# Substitutions in a minibinder against SsrA-binding protein

The target is SsrA-binding protein from an Acidobacteriota bacterium.

Target sequence: MAEATAERVIATNRKAFFNYHVLERAEAGVALLGSEVKSIREGGLNFRDSFVEFRGGELYLVGCRIGPYSHGNIQNHAEERDRKLLLHKREILKLGGRATEKGLTIVPLRAYFRNGRVKLEIGLARGKQAHDKREALRRKDIERETRQAVKDRRG

Starting binder: GIEVDVPIDIFPDDKYLNVIIPDDEDKDKNGKPTVYWFSIKAPNAKDYKIIRVSKRKFVLILDDGTKYKLTL

Co-folded model of the target and the binder:
């Protein structure tokens, strides 16, 4: 019996998996303000329709909302500011180059703490066609119904 | 039971079977359960069953009989 290791996540972008085929994943740090880190610990991170943009030789998380920190309202942050991602330069250039290919983009997948720092898993992703989305929805519905009946059969 | 209305979200992508399990025993200050995300490299899995063994322990069983212990 294999043992799987989990990431204890702060936020998930489940819609990314509905809207995209995720081809590759990478872990990045995020350049955050102190008020943003505190807000994230309170559950203030919301991916919304954010994406990762290659700009000026760096990767930026764009359109992600981090709500205000309740104890520091006077010195809080702009909620949807662009945030620089922290990766090795080689990874930045590789992912940025791939993101310029037709039909490819980079999206945030999940955020978590590791060693006291906020980490972001990002995914190189291809958009799903309407047909692909319908098929994925149908398969998920079938798996849910099949899990009820099939789990008894397969267990 | 183990299957109906389980708050566990399981979905495949090109490389992984993703298993997301909320831990009702570990909530943030807003009362929201901590979420644990497992990425299982199971490129040939077409079906699965998940069994809750205890409050924080699960067994994922794939269609080829492979089993994964998932501990929150």

All structures and binding outcomes here are computed predictions, not experimental measurements.

## I40F

Binder I40, in strand 3, only grazes target A4. With phenylalanine there, predicted binding is weaker, and the model cannot place the binder reliably. The ring may be too bulky for this position. The starting design remains the baseline.

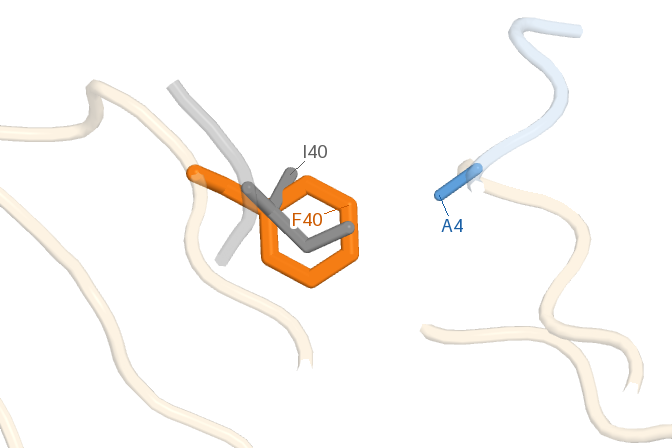
I40F near target A4, with the old side chain gray, the new one orange and target residues blue. These views use one predicted model apiece and draw its polar contacts as dashes; the discussion ignores those that don't recur across predictions.

## I8F/D9S/K46E

Binder loop residue I8 grazes target R147, D9 in strand 1 forms a salt bridge with target R14, and loop residue K46 makes no lasting contact. The predicted effect is neutral, so the baseline stays. F8 packs against target V150, S9 gives up the salt bridge, and E46 remains out of contact. Gains and losses may offset each other.

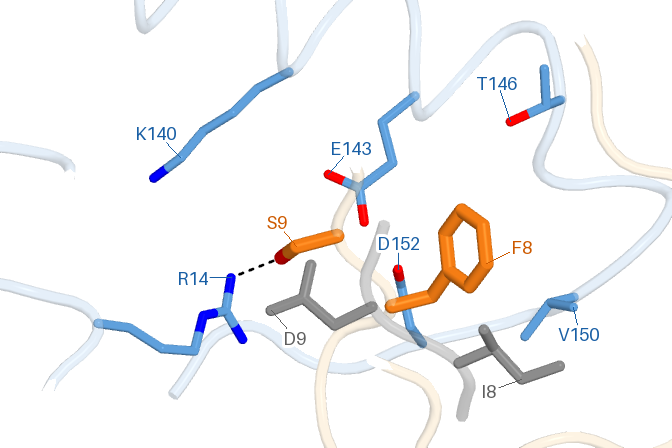
D9S and I8F with target R14, E143 and V150 among the surrounding residues.

## I20Y/T34Q/V35Q

Binder I20, in strand 2, has no consistent contact. Loop residue T34 packs and hydrogen-bonds with target R8, while V35 in strand 3 packs on target V9 and pairs with its backbone. This candidate ranks better and becomes the baseline.

In a shifted pose, Y20 packs against target V9 and T12 and hydrogen-bonds to the latter. Both glutamines preserve the earlier contacts, and Q34 adds a hydrogen bond to the target V9 backbone. These additions plausibly help, though no single substitution can be credited.

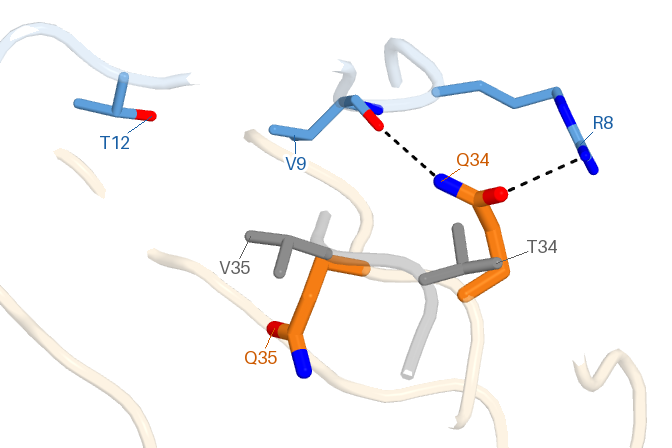
V35Q and T34Q beside target R8, V9 and T12.

## Y36Q

In strand 3, binder Y36 lies against target A6 and R8 and hydrogen-bonds to the arginine. The substitution is computed to be unfavorable and is dropped. No dependable pose emerges. Glutamine can still hydrogen-bond, so the missing aromatic surface is the likelier cause.

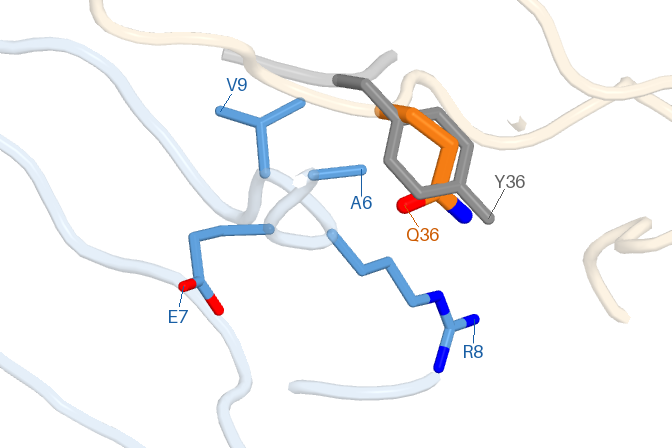
Y36Q alongside target A6, E7, R8 and V9.

## V59M/L70R/L72A

Binder V59, in strand 5, packs against target M1. L70 in strand 6 and the terminal L72 brush target A4 and A6, respectively. The candidate is far less likely to bind, by the model, and is discarded. Its placement is uncertain. Exchanging leucines for a charged and a small residue could disturb hydrophobic packing, but the individual effects are unresolved.

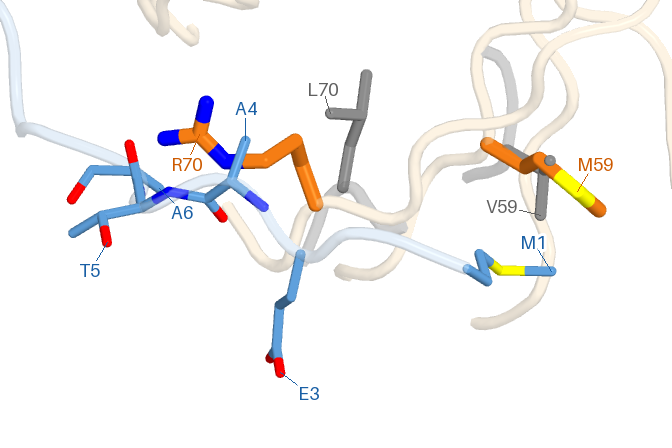
V59M and L70R overlaid on the baseline pose, near target M1 and E3 through A6.

## W37F

Binder W37, in strand 3, pairs with the backbone of target E7 and packs against target E7, R110, Y112 and E121. Predicted binding is stronger with phenylalanine, which is carried forward. F37 keeps the backbone pairing and most of the packing, exchanging target E121 for V9. The smaller ring may fit this patch more comfortably.

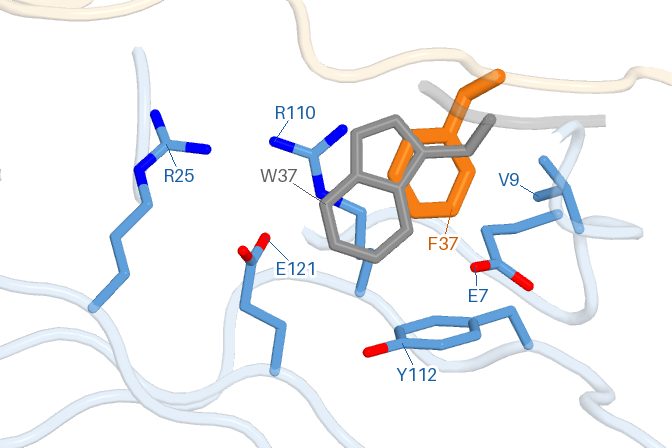
W37F among target E7, V9, R110, Y112 and E121.

## F38H

Binder F38, also in strand 3, covers target A4, T5 and A6. The predicted effect of histidine is negative, and F38 is retained. H38 touches only target A4. Binder T71 gains backbone hydrogen bonds, but K67 loses its pairing with target A2. A smaller, more polar ring probably covers these short side chains less well.

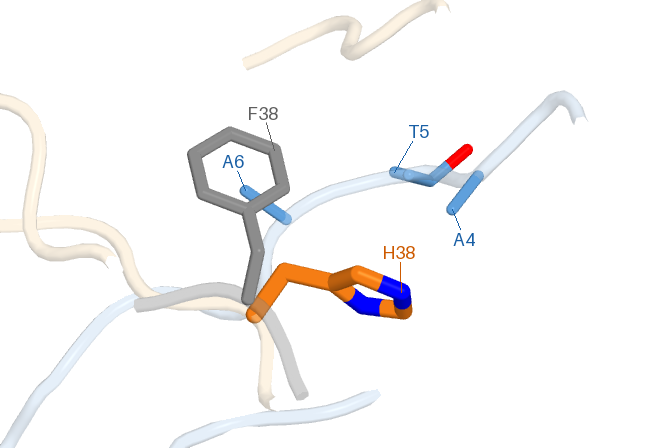
F38H beside target A4, T5 and A6.

## F11M

In strand 1, binder F11 rests against the target helix at R14 and F17. The methionine candidate ranks worse and is set aside. M11 reaches only target F17, and binder D13 loses its salt bridge to target R25. A flat ring may be better at engaging both the arginine and the phenylalanine.

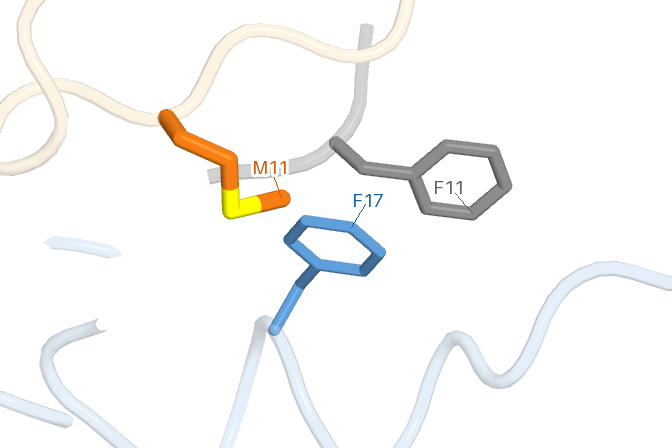
F11M near target F17, with the old binder superimposed on the new pose.

## I8V

Binder I8 has no persistent target contact in the current baseline. Shortening it to valine is computed to be unfavorable, so isoleucine stays. V8 also makes no steady contact, and the salt bridge from binder D13 to target R25 disappears. Local contacts do not explain the result.

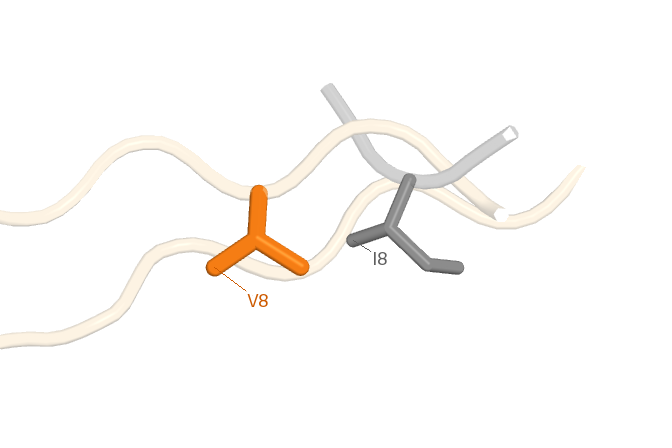
I8V with the old binder superimposed on the new pose and no target residue close enough to draw.

## D13E/Y20K/Y36H

Binder loop residue D13 forms a salt bridge with target R25. Y20 packs on target V9 and hydrogen-bonds to target T12 and R110, while Y36 lies against target A6 and R8. Predicted binding is much weaker, and the baseline is unchanged.

The model finds no reliable arrangement. Both tyrosines are lost, and lysine could bring a positive charge near target R110, but the blame cannot be apportioned.

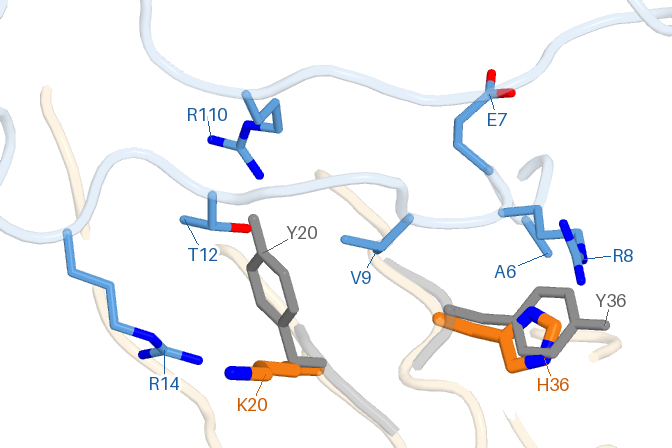
Y36H and Y20K overlaid on the baseline pose, near target A6 through V9, T12, R14 and R110.

## Y20L

Here binder Y20, with its contacts to target V9, T12 and R110, is replaced alone. The candidate is less likely to bind, by the model, and is not kept. L20 packs against target T12 and R14 but has no hydroxyl for hydrogen bonding. Binder N18 also loses its bond to target R110, suggesting that tyrosine supports a local polar network.

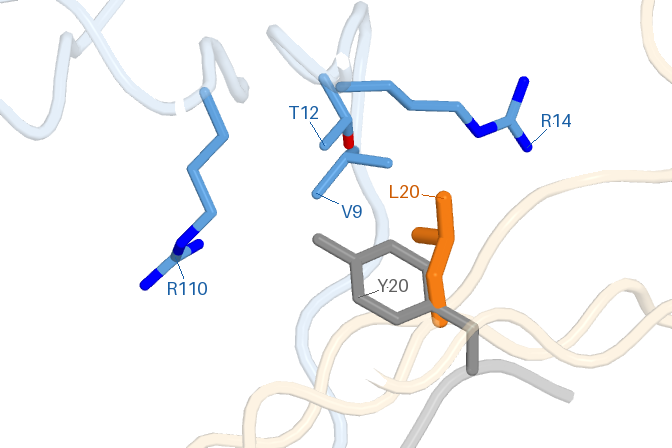
Y20L among target V9, T12, R14 and R110.

## Q35H/F37M/F38A

These substitutions all lie in binder strand 3. Q35 and F37 pair with the backbone of target V9 and E7, F37 also packs on target R110 and Y112, and F38 covers target A4 through A6. The predicted effect is strongly negative, and none is adopted. No pose is trustworthy, perhaps because removing both rings strips the paired strand of much of its packing.

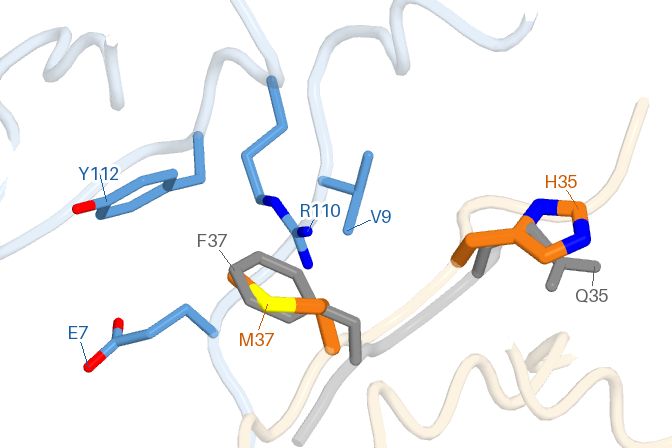
F37M and Q35H near target E7, V9, R110 and Y112.

## E3D

Binder E3 sits in a loop without lasting target contact. The aspartate candidate ranks better and becomes the baseline. D3 likewise stays out of contact, but the pose shifts: binder D13 packs on target F17, and binder D14 packs and hydrogen-bonds with target H21. The effect appears indirect, and its mechanism is unclear.

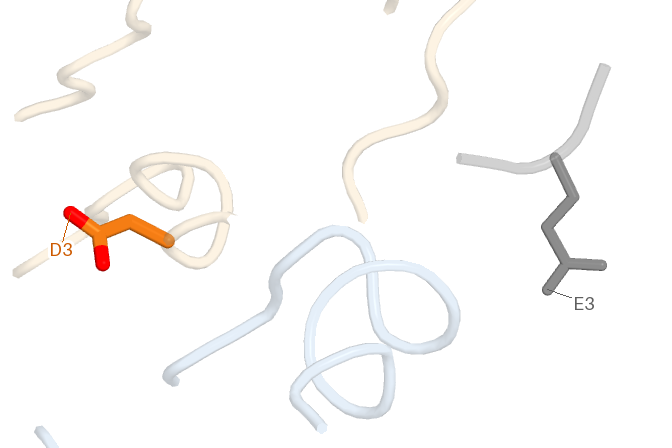
E3D with the old binder superimposed on the new pose and no target residue within drawing range.

## F11I

Binder F11 still packs against target R14 and F17. With isoleucine, predicted binding is far weaker, so phenylalanine stays. The pose moves, and I11, like methionine earlier, touches only target F17. Hydrophobicity alone seems insufficient here, possibly because an aromatic face can interact with arginine's positive charge.

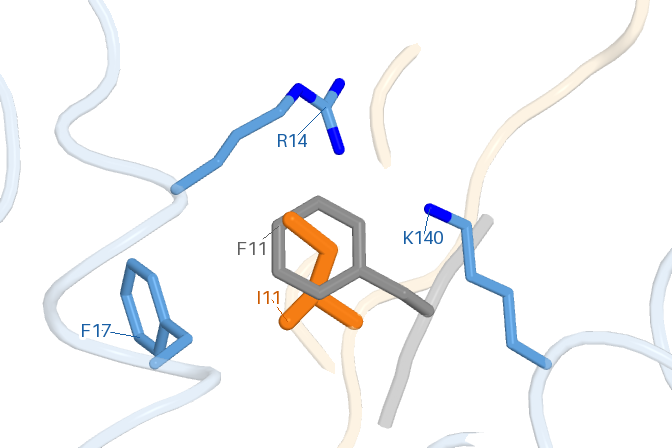
F11I near target R14, F17 and K140.

## S39R

Binder S39, in strand 3, makes only glancing contact with target R110. Arginine is computed to be favorable and joins the baseline. As the pose shifts, R39 forms salt bridges with target E7 and E121 and a hydrogen bond to target Y112. These interactions, beyond serine's reach, apparently outweigh repulsion from nearby target R110 and R114.

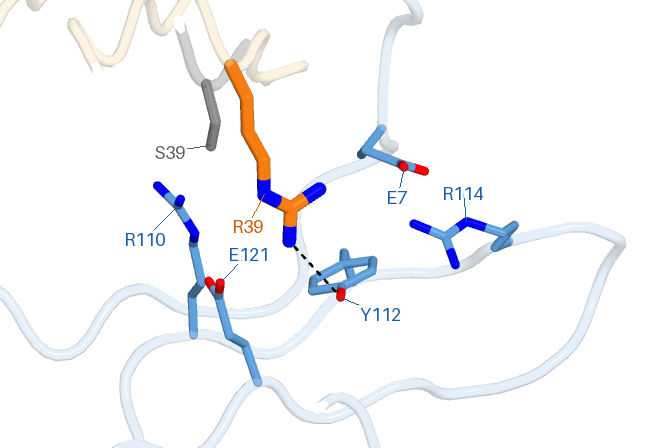
S39R among target E7, R110, Y112, R114 and E121.

## Y20M

Binder Y20 now packs on target V9 and T12 and hydrogen-bonds to target T12 and R110. The methionine candidate ranks much worse and is rejected. In an altered pose, M20 packs only on target R110, and binder N18 again loses its hydrogen bond. As with leucine, a nonpolar chain seems unable to replace the combination of ring and hydroxyl.

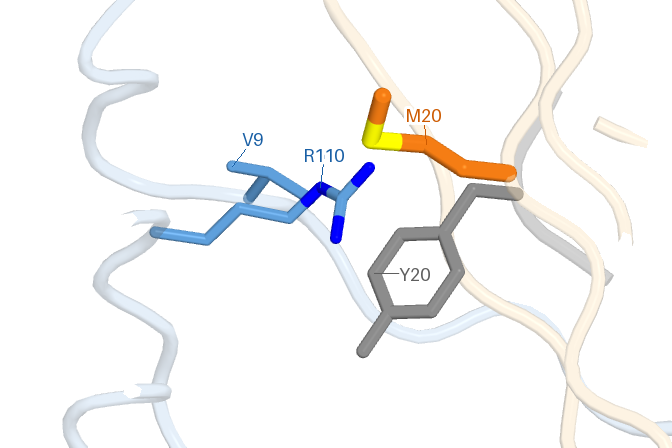
Y20M near target V9 and R110, with the old binder superimposed on the new pose.

## I50Q

In strand 4, binder I50 lightly touches target V150. The predicted effect of glutamine is strongly negative, and the baseline stands. The binder can no longer be placed with confidence. So marginal a contact hardly explains this, and the polar side chain may instead disrupt the binder's own packing.

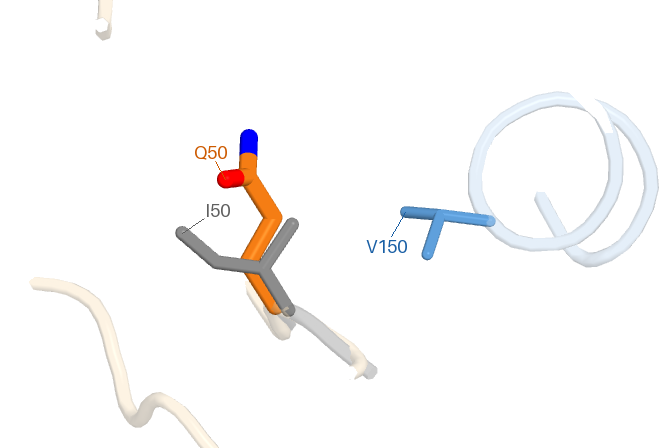
I50Q overlaid on the baseline pose, near target V150.

## Final design

The best design carries E3D/I20Y/T34Q/V35Q/W37F/S39R. It ranks far better than the starting binder, and its interface is predicted with confidence.

Final binder: GIDVDVPIDIFPDDKYLNVYIPDDEDKDKNGKPQQYFFRIKAPNAKDYKIIRVSKRKFVLILDDGTKYKLTL

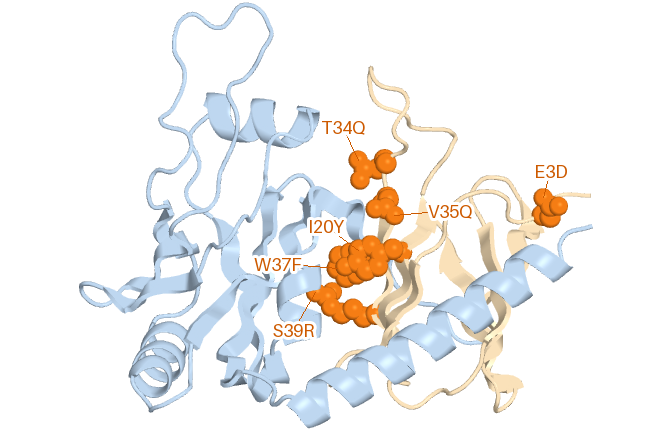
The final complex, with the target pale blue, the binder pale orange and substituted side chains as orange spheres.

## What the predictions favor

The predictions favor a binder that pairs with the target's N-terminal backbone, through Q35 and F37 at target V9 and E7, and through K67 and K69 at target A2 and A4. Aromatic side chains flank this pairing: Y36 over target A6 through R8, F38 over target A4 through A6, and phenylalanine rather than tryptophan at binder position 37, against target R110 and Y112.

Elsewhere, the model prefers phenylalanine at binder position 11 for target R14 and F17, tyrosine at 20 for packing and hydrogen bonds around target V9, T12 and R110, and arginine at 39 for target E7 and E121. Binder D9, D13 and D26 complement target R14, R25 and R8, although they were never tested singly.

Substitutions to avoid, by these predictions, are aliphatic residues at binder positions 11 and 20, smaller polar residues at 36 and 38, phenylalanine at 40, glutamine at 50 and valine at 8. Those last three, like the favorable E3D, show that positions with little or no target contact can still change predicted binding.